# Tuning a minibinder against an ABC-type quaternary amine transporter

A tryptophan on a loop is the landmark of this site on a bacterial ABC-type quaternary amine transporter. Around it lie phenylalanines and small aliphatic residues, along with several arginines and acidic side chains. The binder is a 63-residue minibinder that meets this surface mainly through its first and third helices.

Target sequence: MKITLKHITKSYGDNPVLTDISLVFESGRFTTLLGPSGCGKTTLLRIIAGLETPDEGEIYFDDTCIFSSSSRLCTPPEKRGLGFVFQDFALWPHMTVFENTAFGLRARGRTKGLEEQVMQALSDVRLTGFEDRYPHQLSGGQQQRVAFARAIAIHPSCILFDEPFSALDAGLREEMRSEVRSLVSQKNITSIFVTHDQLEAMEISDSIIVLDNGRILQQGRPEDIYCSPSRKEVAGFVGHANWLDDSSMVRPENIRIDELHTPGPDYVYMKLPVTSVQFLGEHYEVQVMNGRFPWRIPARQKYTPGTEISLSINRNHIIHF

Starting binder: MKKKKILKEFYESIKFYFGDDEILESLEKIVEKALKNEVDDDEIEEAIEKFYQILEEFFKKQQ

Backbone model:
């Protein structure tokens, strides 16, 4: 299902939250809304869900208008055919896995063949045999699988995810991201994912939309957002930016630590003292100060703080704003 | 604080699945008081239990 937003605007009193948002969420794609707290990403997700009403604009699901301020059309949430995964799963502790998974079907009066529909959803998330258990008898990963089963049980064309991995242990997050991504792709489900974690956004997304102060700063593939940030704010928010000055930067991986230099006009050369070094497993991270700007530089070897190191940067890797 | 967040998400879950249904009217006052910190943890637990009772009665009517 393709979702089109046209000129979506929302304020709470005199406080603007979204300003003239026009977006297309392509059918069967995984799109992430990324931005700082208060940027409008959760409000935008809730507007799509029908949990918040925009002040202005239109929303289309494929060719069907589901919201229009000018024609005063607003399709209620239960009739939008969406799935929703809440931040803390929102499992009912007094309901079994079966009853939690059935919740949306029963709420909407879709009880014909209920057992078959629920059991299929549980099979899809690899919870067959768990249907009689309660949430407290489950691991955090199994609880998330129940929340996901509940969302898919209604056969949605689109699932909305509101920071769904934030309650999981770090070890489980990568596994659960991969599994969610695989299943929504297999079912060709349009997915809209809200997070403040740029690493999650980079790993899981077909497309990223960077929001700040209720405005779209940039939209593109993860690679495009990282390698070709359109604005300083995006460059500093996604990945790490080593600033050469107030308007130019280079990514950490494009700085070389060389003891021997071949002279060349296409390179910037500098010598800076090491301020600290951290072991990260697959490499070291060396820190230096370029004037007022702290830099992070990956290294294959350990450097002693206070040691002066030679750095080179190809000029074509410098990003200018 | 954790129970208050759970109660809020349950309310939004009900709103998402039921819309502006009669079931929401009976729950709104309890949620509002909890969100304003006008109730203690025992009152929040009682509110959650009341949610279950209301939902079970609603689901019985569908049979």
């Amino acid at each position: 299902m393709k979702i089109t937003l046209k000129h979506i605007t929302k304020s709470y009193g005199d406080n603007p939250v979204l300003t003239d948002i026009s977006l297309v969420f392509e059918s069967g794609r995984f799109t992430t809304l990324l931005g700082p707290s208060g940027c409008g990403k959760t409000t935008l997700l809730r507007i799509i869900a029908g949990l918040e009403t925009p002040d202005e604009g239109e929303i289309y699901f494929d060719d069907t208008c589901i919201f229009s301020s000018s024609s005063r059309l607003c399709t209620p949430p239960e009739k939008r055919g969406l799935g929703f995964v809440f931040q803390d799963f929102a499992l009912w502790p007094h309901m079994t896995v079966f009853e939690n998974t059935a919740f949306g079907l029963r709420a909407r009066g879709r009880t014909k063949g209920l057992e078959e529909q629920v059991m299929q959803a549980l099979s899809d998330v690899r919870l067959t045999g768990f249907e009689d258990r309660y949430p407290h008898q489950l691991s955090g990963g199994q609880q998330q699988r129940v929340a996901f089963a509940r969302a898919i049980a209604i056969h949605p064309s689109c699932i909305l995810f509101d920071e769904p991995f934030s309650a999981l242990d770090a070890g489980l997050r990568e596994e659960m991201r991969s599994e969610v991504r695989s299943l929504v792709s297999q079912k060709n489900i349009t997915s809209i994912f809200v997070t403040h974690d740029q690493l999650e956004a980079m790993e899981i997304s077909d497309s990223i939309i960077v929001l700040d102060n209720g405005r779209i700063l940039q939209q593109g593939r993860p690679e495009d957002i990282y390698c070709s940030p359109s604005r300083k704010e995006v460059a500093g928010f996604v990945g790490h930016a080593n600033w050469l000055d107030d308007s130019s930067m280079v990514r950490p991986e494009n700085i070389r630590i060389d003891e021997l230099h071949t002279p060349g006009p296409d390179y910037v050369y500098m010598k800076l003292p090491v301020t600290s070094v951290q072991f990260l497993g697959e490499h070291y991270e060396v820190q230096v100060m370029n004037g007022r700007f702290p830099w992070r530089i990956p290294a294959r070897q350990k450097y002693t703080p206070g040691t002066e190191i030679s750095l080179s940067i190809n000029r074509n890797h410098i990003i200018h704003f | 604080m954790k129970k208050k967040k759970i109660l809020k998400e349950f309310y939004e879950s009900i709103k998402f699945y039921f819309g502006d249904d009669e079931i929401l009217e009976s729950l709104e006052k309890i949620v509002e008081k909890a969100l304003k910190n006008e109730v203690d943890d025992d009152e929040i637990e009682e509110a959650i239990e009341k949610f279950y009772q209301i939902l079970e009665e609603f689901f019985k009517k569908q049979q």

All the structures and outcomes here are computed predictions, and none has been measured at the bench. Each mutant is built on the running best and compared with it. Substitutions always refer to the binder.

## F16W

The F16W form is predicted to perform worse than the running best, here the starting design. Binder F16, in helix 1, rests against target A49, L82, G83 and F84. With tryptophan there, no reliable bound arrangement emerges, so there are no new contacts to interpret. The larger indole may simply not fit, and F16 stays.

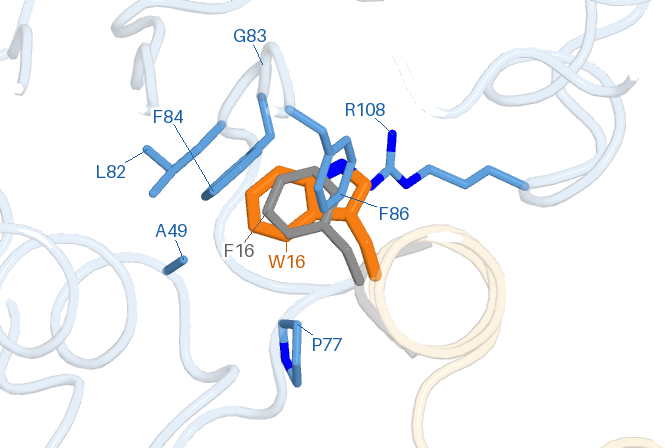
F16W near target A49, L82, G83 and F84, with the old side chain in gray, the new one in orange and target residues in blue. In every panel, a dashed line is a polar contact in that particular model; the text goes by what most predictions agree on, which may be fewer bonds.

## Y52K

For the Y52K variant, predicted affinity holds steady. The tyrosine, in helix 3, lies against target W92, P93 and H94. Lysine keeps P93 and H94, presumably through its methylene chain, but gives up W92. The aromatic ring appears dispensable, though the substitution is not adopted.

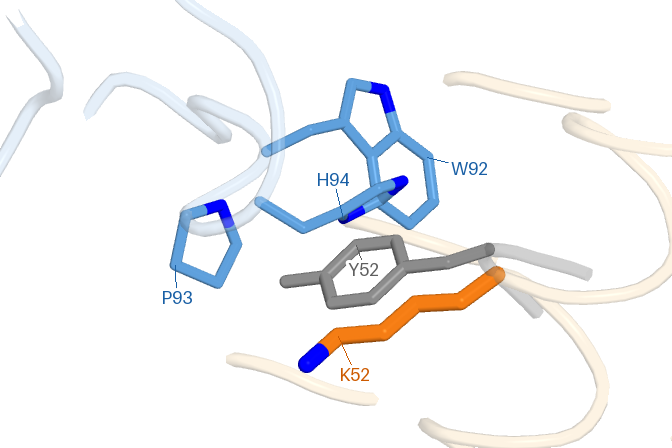
Y52K beside target W92, P93 and H94.

## F10I

F10I is expected to leave binding about where it was. In helix 1, F10 touches target A90 and W92, while isoleucine retains only W92. A smaller hydrophobic side chain seems adequate here, but F10 remains for now.

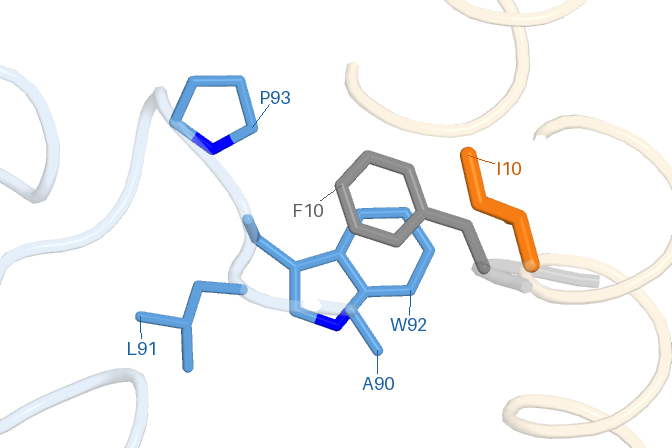
F10I beside the target stretch from A90 to P93.

## F16L

With F16L, modelled binding goes up. Leucine leaves target A49, L82 and G83, keeps F84, and picks up L51 and F86. Binder E9 and E12 also reach target F86, and E12 meets L51. Meanwhile, binder F10, K15 and Y52 lose target A90, L51 and P93, respectively.

Taken with the tryptophan result, this suggests that a compact side chain lets helix 1 settle more comfortably over target F86. F16L becomes the running best.

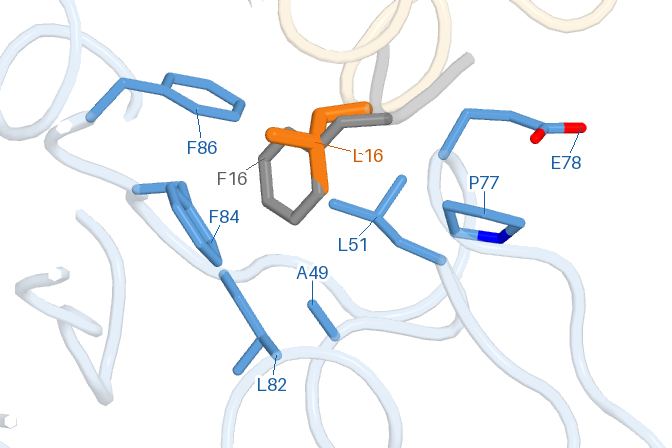
F16L among target A49, L51, L82, F84 and F86.

## F51M

The F51M form is predicted to outperform the running best. Both side chains at this helix 3 position lean on target W92. The differences lie elsewhere: binder F10 gains target A90 and L91, while binder K5 loses its salt bridge to target D88. Flexible methionine may mould around the indole and leave more room for F10, though that is an inference. F51M is carried forward.

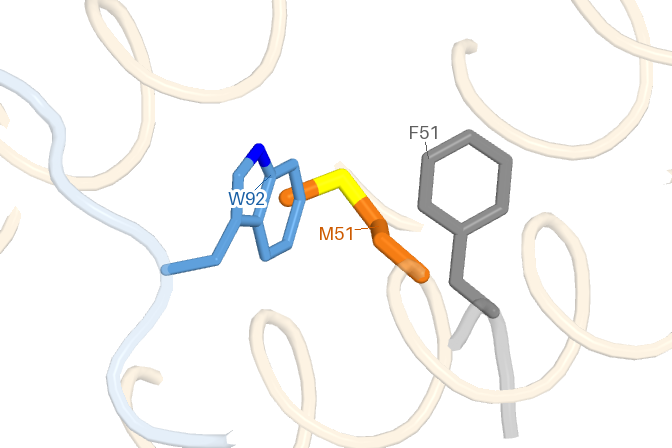
F51M next to target W92.

## I48D

For the I48D variant, computed affinity declines. The helix 3 isoleucine sits against target W92, whereas aspartate only grazes P93 and H94. Binder F10 also loses target A90 and L91, and binder E9 slips off target D88.

The K5 salt bridge returns and binder S13 forms a hydrogen bond to target W92, but these evidently do not compensate. A carboxylate is costly to strip of water and is probably a poor cover for the indole. I48 stays.

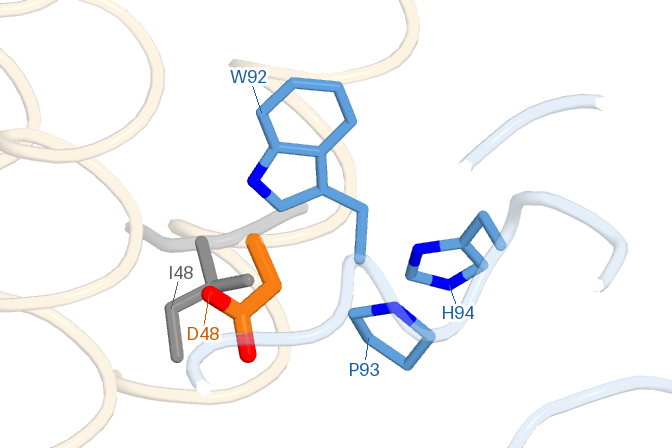
I48D near target W92, P93 and H94.

## F10L + E12D

Against the running best, F10L + E12D is predicted to make a better binder. Leucine keeps target A90, L91 and W92 but releases P93, which binder I48 now touches. Aspartate preserves the glutamate's salt bridge to target R46 and its contacts with L51 and F86.

Slightly smaller side chains may let helix 1 fit more snugly, but the contacts change too little to explain the gain. Neither substitution can be credited alone, and both are kept.

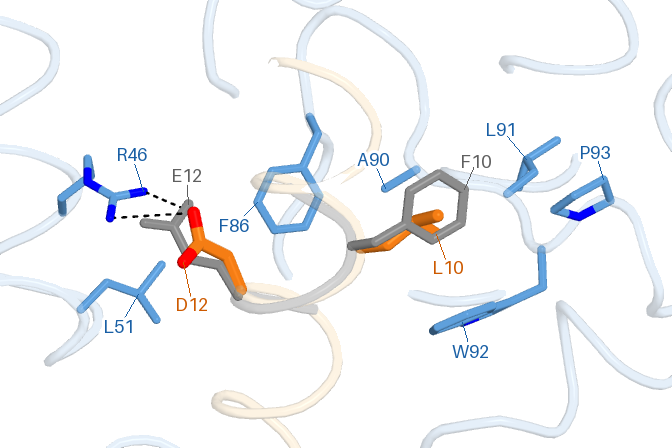
F10L + E12D with target R46, L51, F86 and the stretch from A90 to P93.

## K8P

With K8P, predicted binding goes down. Binder K8 sits near target R46, an unfavorable pairing of positive charges, and proline makes no lasting contact with the target. Relieving that repulsion might have helped, but proline lacks the amide hydrogen a helix needs and probably distorts helix 1. K8 is retained.

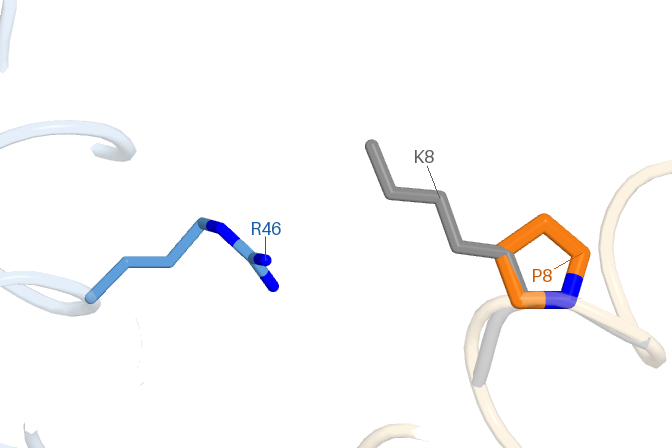
K8P near target R46.

## S13V + I14V

The S13V + I14V form performs better than the running best in the prediction. Binder S13 touches only target F86, whereas valine also reaches F103 and R150. At position 14, the shorter valine keeps target W92 and relinquishes F103.

Elsewhere, binder K8 is no longer close to target R46, binder Y52 leaves target W92, and binder E56 comes near the like-charged target E99. Replacing a hydroxyl with nonpolar bulk between aromatic rings is a plausible source of the gain, but the substitutions are not tested separately. Both go forward.

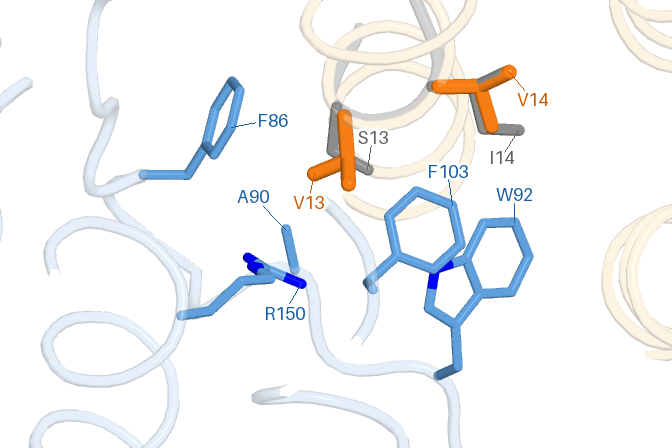
S13V + I14V among target F86, W92, F103 and R150.

## I6L + D12L

For the I6L + D12L variant, modelled affinity is essentially level. Binder position 6 shifts from target D88 to A90. Leucine at 12 keeps target L51 and F86 but cannot form the salt bridge to R46. Binder E9 loses its side-on contact with target D88, and binder K15 moves away from target L51 and R46.

Extra hydrophobic contact and reduced repulsion may offset the lost ion pair, although the paired change leaves this unresolved. Neither substitution is kept.

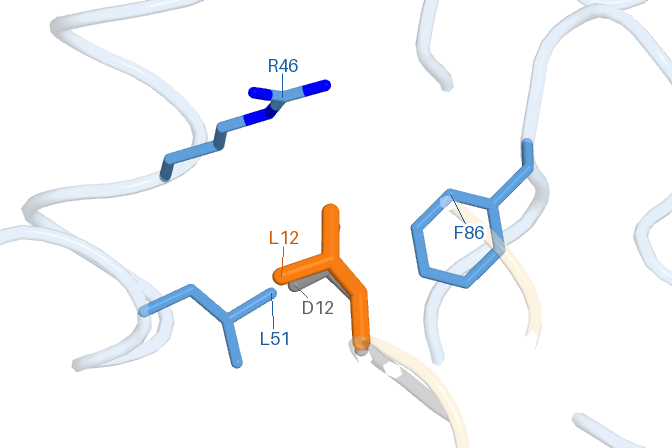
D12L beside target R46, L51 and F86.

## K15R + E49K

K15R + E49K is expected to leave the binder no stronger or weaker. In helix 1, arginine keeps the lysine's contact with target L51 and adds a hydrogen bond to its backbone, but still puts positive charge near target R46. In helix 3, position 49 touches target H94 with either charge. The extra hydrogen bond brings no evident net benefit, and the running best stands.

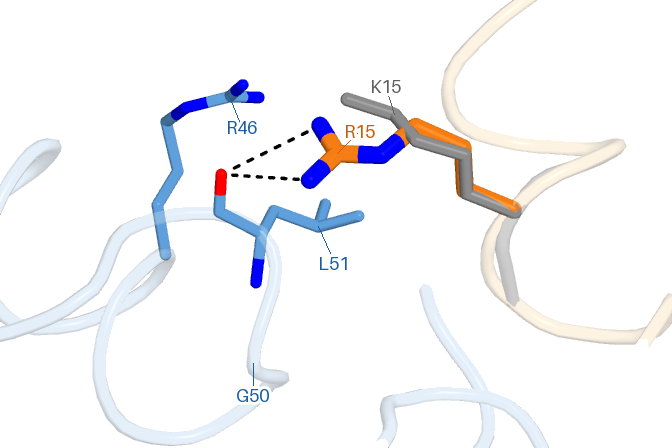
K15R near target R46, G50 and L51.

## F59V

With F59V, computed binding drops. The helix 3 phenylalanine lies against target F103 and R106, while valine just brushes R106. Backbone hydrogen bonds disappear too, between binder Q62 and target R106 and between binder L16 and target R108.

Binder Y52 regains target W92 and binder E56 moves away from target E99, but this is not enough. The ring probably supplies the reach that holds this end of the helix down, so F59 stays.

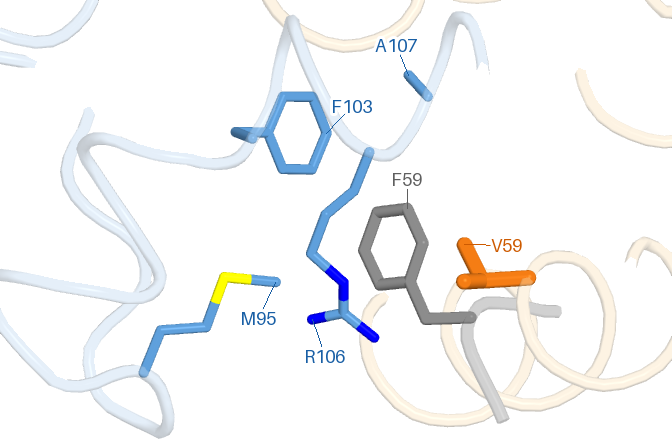
F59V near target M95, F103, R106 and A107.

## Y52H

The Y52H form is predicted to be on a par with the running best. By now the binder's tyrosine rests on target H94 and M95, and histidine keeps both. As with lysine earlier, the position looks tolerant of a more polar side chain. Y52 remains.

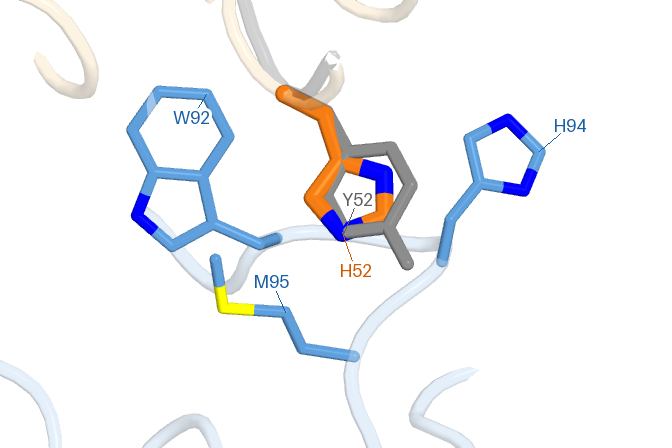
Y52H beside target W92, H94 and M95.

## L55V

For the L55V variant, expected affinity holds steady. Like leucine, valine at this helix 3 position spans target W92 and F103. Binder Y52 gains target W92, binder F59 gains target A107, and binder E56 withdraws from target E99. The neighbors seem to accommodate the smaller side chain without net benefit, so L55 is kept.

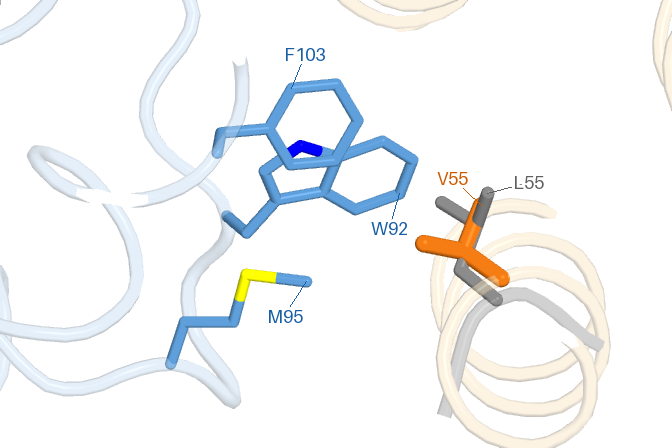
L55V with target W92, M95 and F103.

## The resulting design

The overall best carries F10L + E12D + S13V + I14V + F16L + F51M. It is predicted to bind far better than the starting design, with a confidently modelled interface.

Final binder: MKKKKILKELYDVVKLYFGDDEILESLEKIVEKALKNEVDDDEIEEAIEKMYQILEEFFKKQQ

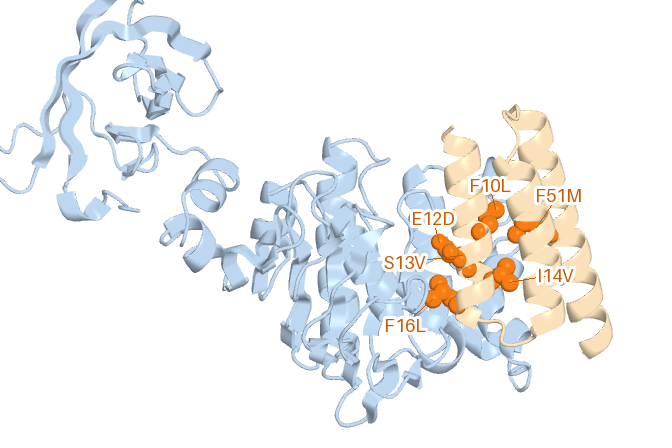
The whole final complex, with the target in pale blue, the binder in pale orange and the side chains that differ from the start as orange spheres.

## What this target wants

The predictions favor a hydrophobic collar around target W92, formed by binder L10, V14, I48, M51 and L55. Medium-sized nonpolar side chains suit it, and aspartate at 48 should be avoided.

Over target F86, they favor compact hydrophobic residues: leucine at binder position 16, rather than phenylalanine or especially tryptophan, and probably valine at 13. Target F103 and R106 instead appear to need a large side chain such as binder F59. Binder Y17 and F18 add further aromatic cover for target F103, though neither is varied here.

At the edges, binder D12 pairs with target R46 and binder K5 with target D88, but neither salt bridge looks indispensable. Binder positions 15, 49 and 52 tolerate the polar alternatives tried. Above all, the predictions favor side chains sized to the nonpolar surface and an unbroken helix 1, with no proline at position 8.